A lone leucine sits among the charged and polar side chains of a helical face on the citrate lyase acyl carrier protein from Sporomusaceae. That face, with a neighbouring strand and loops, was the site for the nanobody followed here. All structures and binding effects below were inferred by computation, and none was observed in an experiment.

Target sequence: MVLQTTAQAGTLESSDVMITVSPLPAGSGVEMELTSVVMKQYGEQIRSLMLEMLQEAQLTDVKLLVNDRGALECTLRARLTTALRRSCDEA

Starting nanobody: QVQLQESGGGLVQAGGSLRLSCAASGSSETILIMGWYRQAPGKQREFVAISGIKRNNYAGSVKGRFTISRDNAKNTVYLQMNSLEPEDTAVYYCNVITTRSNYWGQGTQVTVSA

The predicted pose of the binder on its target:
């Protein structure tokens, strides 16, 4: 998969997550900024899940901004999947 | 904070092998991903290999020749480089992603002579 542009999915409402994905120049590696209302309890798990999904998509030069408002794992997965698809579709 | 130390670079003839090491130290952070990038003179830095959370990934140009492995007890990632070619000449950088941040090593030079 090849990212074309910055794209976003989700909302900042309760139990949701806003995820912004941006392509980075070749060789930049993965960059992530995570903010979460449950950072102490679940911040490491959220970061790990986001990194796992990027690795499964074979993305190596990408920036994520993740602003979590208590999303379930299924919501986190759905929003990242949508943001990645939108980034690939040049939306 | 995490400090990274690469080692194992050097000069080798084409067809030879080298093993790179990158040790992460000084951290209470959980290490999630360790990997290698490289930068040849005049080129952009490029991905080489990642020892990820569940699987390893390789750039197409090194697949079958390079093997990444990790020793979690030592927080060390290794890159076994076989069948080296002159186009593999580059500075190889360790990249480590933890539960808190993203770290880069200072690099180790690999030179492959014809």
């Amino acid at each position: 998969m090849v990212l074309q542009t910055t794209a976003q999915a989700g909302t900042l409402e309760s139990s949701d997550v806003m995820i912004t994905v941006s392509p980075l120049p070749a060789g930049s590696g993965v960059e992530m900024e995570l903010t979460s209302v449950v950072m102490k309890q679940y911040g490491e798990q959220i970061r790990s899940l986001m990194l796992e999904m990027l690795q499964e998509a074979q993305l190596t030069d990408v920036k994520l901004l993740v602003n979590d408002r208590g999303a379930l794992e299924c919501t986190l997965r759905a929003r990242l999947t949508t943001a990645l698809r939108r980034s690939c579709d040049e939306a | 904070q995490v400090q990274l130390q690469e080692s194992g670079g050097g000069l080798v003839q084409a067809g030879g092998s080298l093993r790179l090491s990158c040790a992460a130290s000084g951290s209470s952070e959980t290490i999630l991903i360790m990997g290698w990038y490289r930068q040849a003179p005049g080129k952009q830095r490029e991905f080489v290999a990642i020892s990820g959370i569940k699987r390893n990934n390789y750039a197409g140009s090194v697949k079958g020749r390079f093997t990444i492995s990790r020793d979690n007890a030592k927080n060390t990632v290794y890159l076994q480089m076989n069948s080296l070619e002159p186009e593999d000449t580059a500075v190889y950088y360790c990249n480590v992603i933890t539960t808190r941040s993203n770290y880069w090593g200072q690099g180790t030079q690999v030179t492959v002579s014809a």

Residues are numbered sequentially along each chain, not by an antibody scheme. In the starting model, the nanobody's L32 and I97 rested on that leucine, target L51. CDR2 lay along target S48, E52 and Q55, CDR3 reached E44, R47 and V30, and the framework met the loops around G27 and T60. Each mutant was compared with the parent sequence, meaning the best design up to that point.

The first mutant, T98E, changed a CDR3 threonine that only grazed target R47. It was predicted to be damaging, and no reliable binding pose emerged. A glutamate near an arginine might promise a salt bridge, but this longer, charged side chain may not have suited the space available.

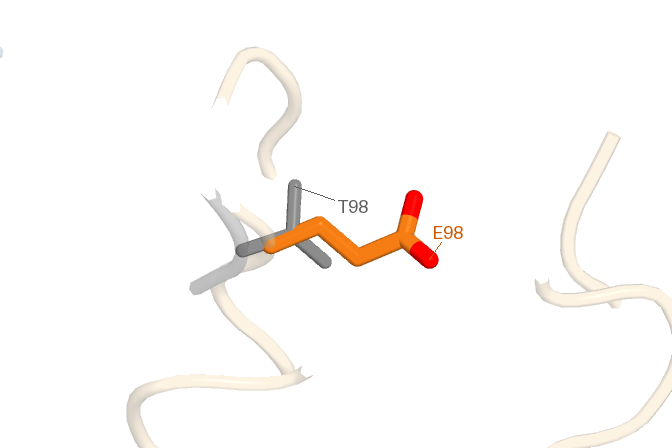
T98E, with no target residue near enough to draw; close-ups show the old side chain in gray, the new one in orange and target residues in blue. In every panel, a dashed line is a polar contact in that particular model; the text follows the consensus of the predictions, so the two can differ.

In CDR2, N56M replaced an asparagine that brushed target Q55. The modelled interface was essentially unchanged, and the parent sequence stayed. Methionine found no lasting contact, which suggests that this position contributed little.

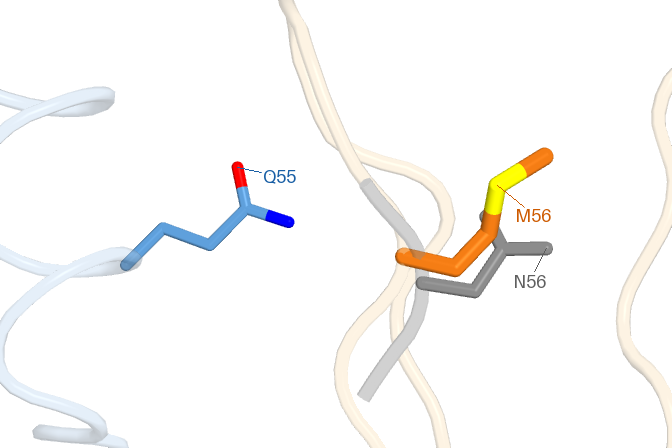
N56M beside target Q55.

Its neighbour R55 hydrogen-bonded to target Q55 through its own backbone. R55K was predicted to be tolerated, without a gain worth keeping. Lysine made the same bond, as might be expected when a contact uses the main chain and the charge is conserved.

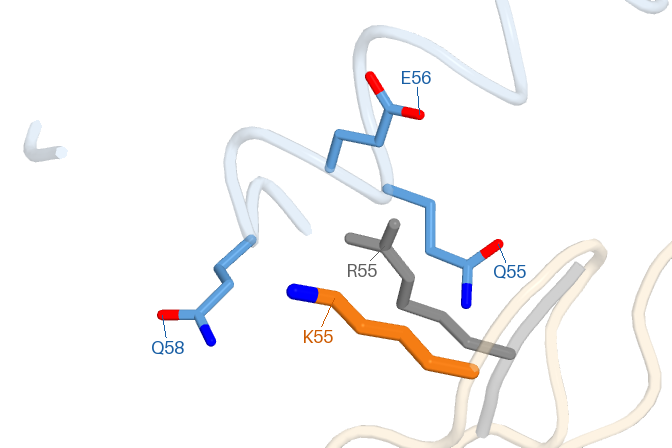
R55K with target Q55, E56 and Q58.

N102S shortened a CDR3 residue that hydrogen-bonded to the backbone of target V30. The modelled interface held about level, and asparagine was retained. Serine made only glancing contact with V30, so the bond appeared dispensable, at least with a small polar replacement.

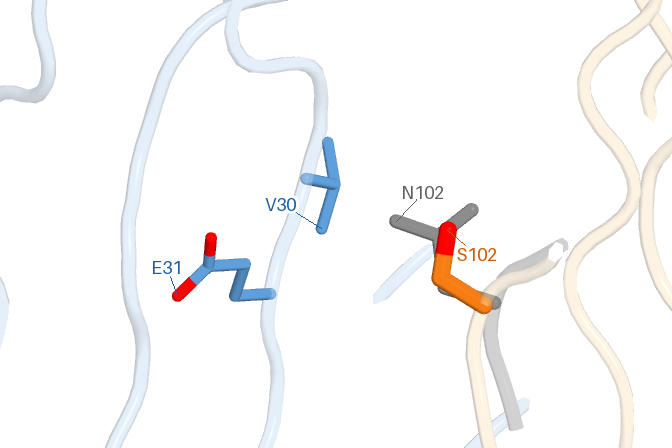
N102S near target V30 and E31.

N102F exchanged the same hydrogen-bonding asparagine for an aromatic ring. Here the modelled interface deteriorated, and the nanobody could not be placed with confidence. Since serine had been accepted, bulk or lost polarity was a likelier cause than the missing bond alone.

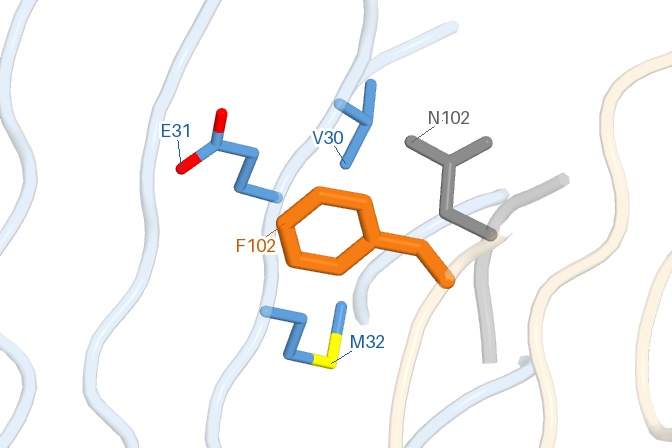
N102F with target V30, E31 and M32.

With N102I, a branched hydrophobic residue took the asparagine's place at the V30 backbone. This change was predicted to be damaging too, and left the pose uncertain. An exposed strand edge offers polar groups, which isoleucine could cover but not satisfy.

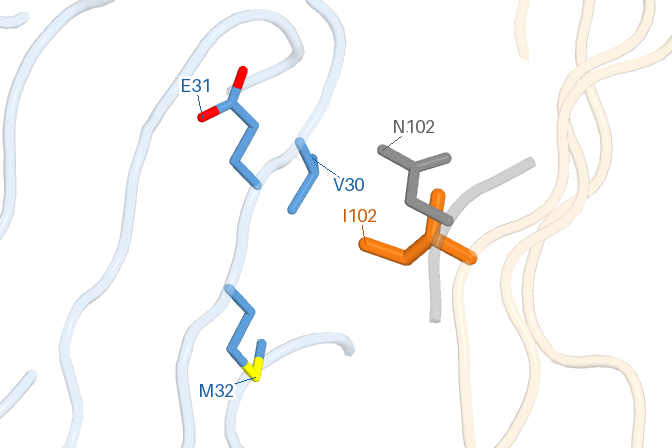
N102I with target V30, E31 and M32.

R100F altered a CDR3 arginine at the fringe of target R47. The prediction was neutral, and the change was not kept. Phenylalanine touched R47 just as lightly. Elsewhere, binder T30 met target E44, and binder R55 gained a salt bridge to E52 and packing on Q55, while L32 left S48 and I53 lost its contacts with E52 and Q55. These shifts may have cancelled out.

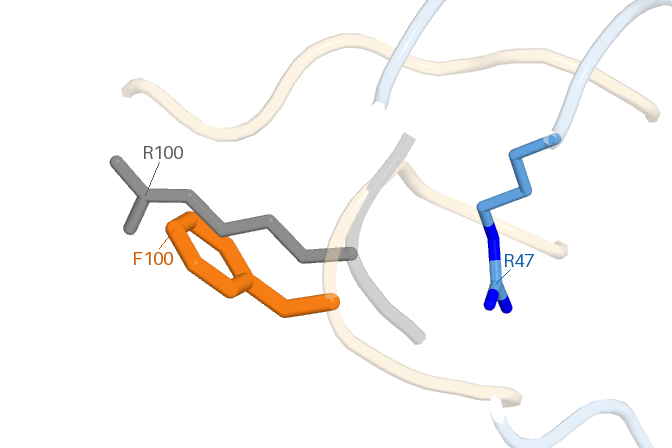
R100F beside target R47.

The next mutant combined I50P and R55L in CDR2, where I50 skimmed target Q55 and R55 made its backbone bond to that residue. Together they were predicted to be damaging, and no dependable pose was found. Proline may have distorted the strand leading into the loop, or leucine may have suited the polar surroundings poorly; the effects could not be separated.

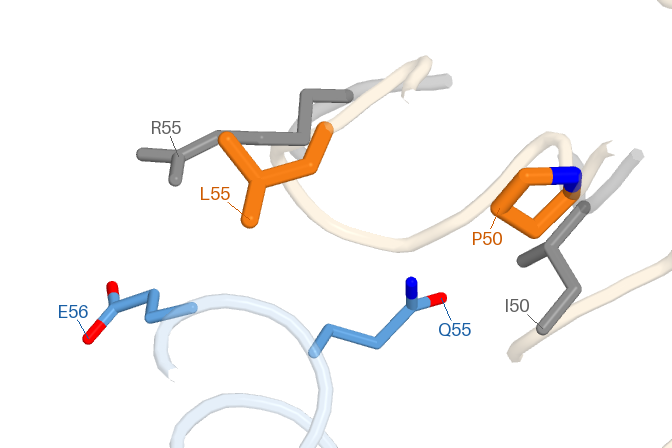
I50P and R55L with target Q55 and E56.

T99I and S101T came together in CDR3. T99 lay against target E44 and bonded through its backbone to R47, which S101 scarcely reached. The pair was predicted to be tolerated, leaving the parent sequence in place. I99 preserved both interactions, so they evidently did not need threonine's hydroxyl, and T101 had no persistent partner. Again binder T30 met E44, while L32 left S48 and I53 let go of E52 and Q55.

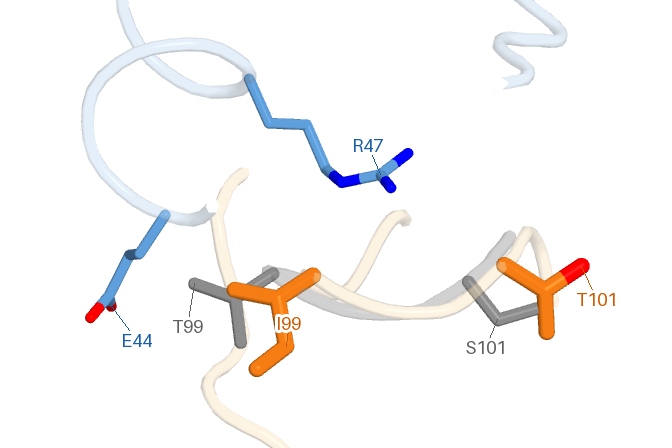
T99I and S101T with target E44 and R47.

Another mutant paired I53S with R100E. Binder I53 packed against target S48 and E52 and made a backbone bond to Q55, while R100 lay at the edge of R47. The modelled interface improved greatly, and this became the parent sequence. S53 only brushed Q55, and E100 made no steady contact. Binder I50 and R55 now packed on Q55 and T30 on E44, although L32 lost S48. A smaller residue at 53 may have let CDR2 settle against the helix, and removing a positive charge near R47 may have eased repulsion, but neither change was tested alone.

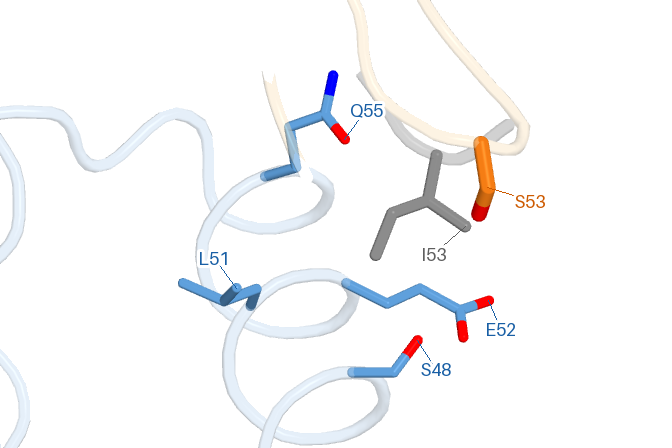
I53S with target S48, L51, E52 and Q55.

On this background, K54Y replaced a CDR2 lysine that lay against target E52 and had formed a salt bridge with it in the starting model. The change was predicted to be severely damaging, with no trustworthy pose. Tyrosine probably could not stand in for a flexible, positive side chain beside the glutamate.

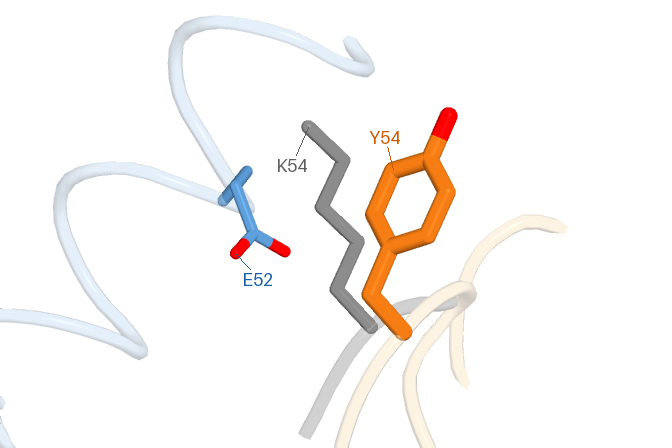
K54Y beside target E52.

I33P in CDR1 and I97R in CDR3 changed isoleucines that both packed on target L51. The modelled interface deteriorated sharply, and the binding position became uncertain. Proline could have bent the backbone, and arginine would have brought charge to a hydrophobic contact. Either might have been enough.

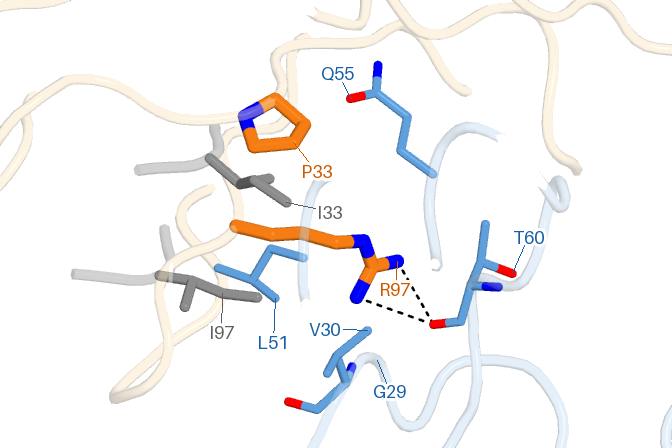
I33P and I97R with target G29, V30, L51, Q55 and T60.

S53D was then combined with N102Y, altering a serine in light contact with target Q55 and the asparagine bonded to the V30 backbone. This mutant was predicted to be damaging, although it still had a defined pose. D53 remained marginal at Q55, Y102 packed on target E31 in place of the V30 bond, and binder I33 gained contact with Q55. Aspartate near the acidic E52 could have been at fault, as could another large residue at 102.

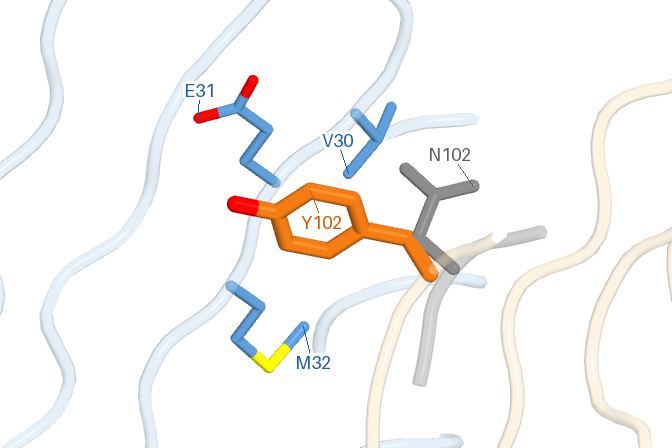
N102Y with target V30, E31 and M32.

I33K, made alone, put lysine where isoleucine had rested on target L51. The predicted damage was large, and the model offered no convincing pose. Burying a charge against leucine is costly, which probably outweighed any attraction to nearby E52.

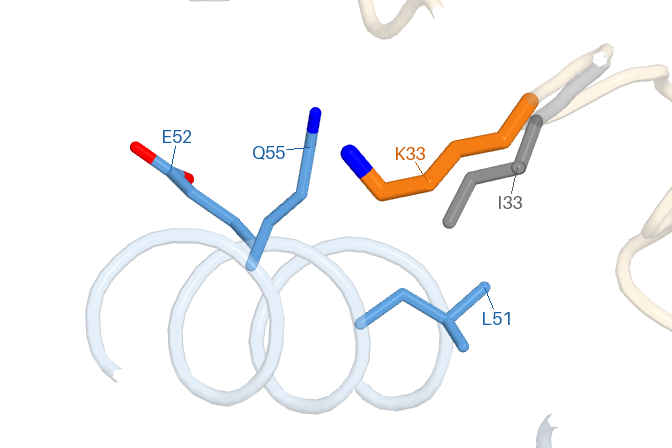
I33K laid onto the parent sequence's pose, with target L51, E52 and Q55.

T98S and T99S each removed a methyl group from CDR3. In the parent sequence, T98 was barely in reach of target R47, and T99 packed on E44. The pair was predicted to be strongly advantageous, and both changes were carried forward. S98 still only grazed R47, while S99 kept the E44 contact and restored the backbone bond to R47 seen at the start. Binder T30 also gained a hydrogen bond to E44. Unbranched side chains may have let the loop sit better, though isoleucine had been tolerated at 99 and neither serine could be credited alone.

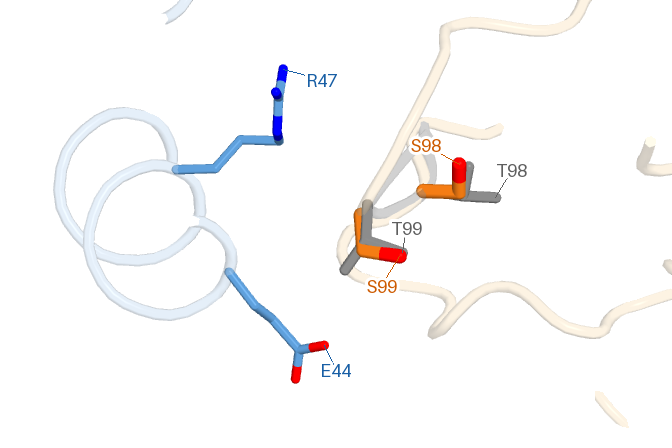
T98S and T99S with target E44 and R47.

I33T placed a smaller, partly polar residue at the isoleucine's contact with target L51. The modelled interface improved, and the change was kept. Threonine still packed on L51, so the contacts did not explain the gain. Unlike lysine or proline, it retains isoleucine's branched shape, and its hydroxyl may suit the polar rim around the leucine.

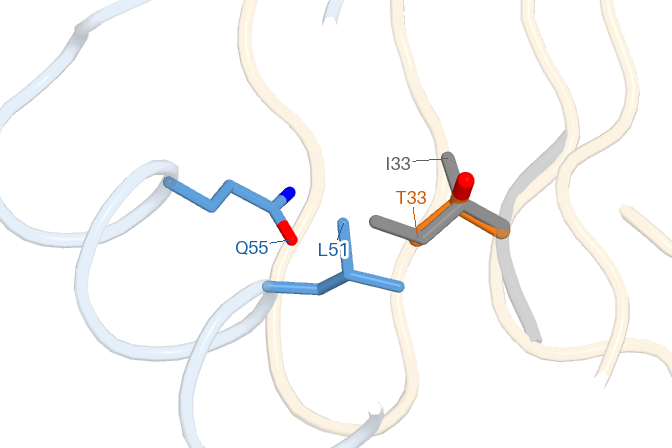
I33T with target L51 and Q55.

That mutant was the best design overall, carrying I33T, I53S, T98S, T99S and R100E. Its interface was modelled with confidence and predicted to be far better than the starting one.

Final nanobody: QVQLQESGGGLVQAGGSLRLSCAASGSSETILTMGWYRQAPGKQREFVAISGSKRNNYAGSVKGRFTISRDNAKNTVYLQMNSLEPEDTAVYYCNVISSESNYWGQGTQVTVSA

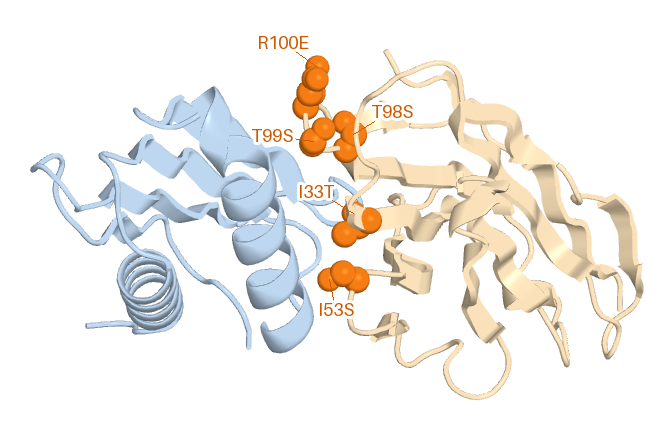
The final complex, with the target in pale blue, the nanobody in pale orange and the changed side chains as orange spheres.

For this target, the predictions favor compact, uncharged cover over L51, supplied by binder L32, T33 and I97, with I97 also reaching V30. Around that patch they favor polar partners: binder K54 in a salt bridge with E52, T30 hydrogen-bonded to E44, and the backbones of S98 and S99 bonded to R47. Target Q55 was held by binder I50, R55 and N57, with lysine an acceptable alternative at 55. Framework Y37, R45 and F47 engaged the loops at G27, G29 and T60, but were never varied.

Small polar side chains were favored at binder positions 53, 98 and 99, along with glutamate at 100, although these gains all came in pairs. Position 102 suited asparagine or serine. The predictions argue against lysine at 33, glutamate at 98, tyrosine at 54 and bulky hydrophobic residues at 102, and, less certainly, against proline at 33 or 50 and arginine at 97.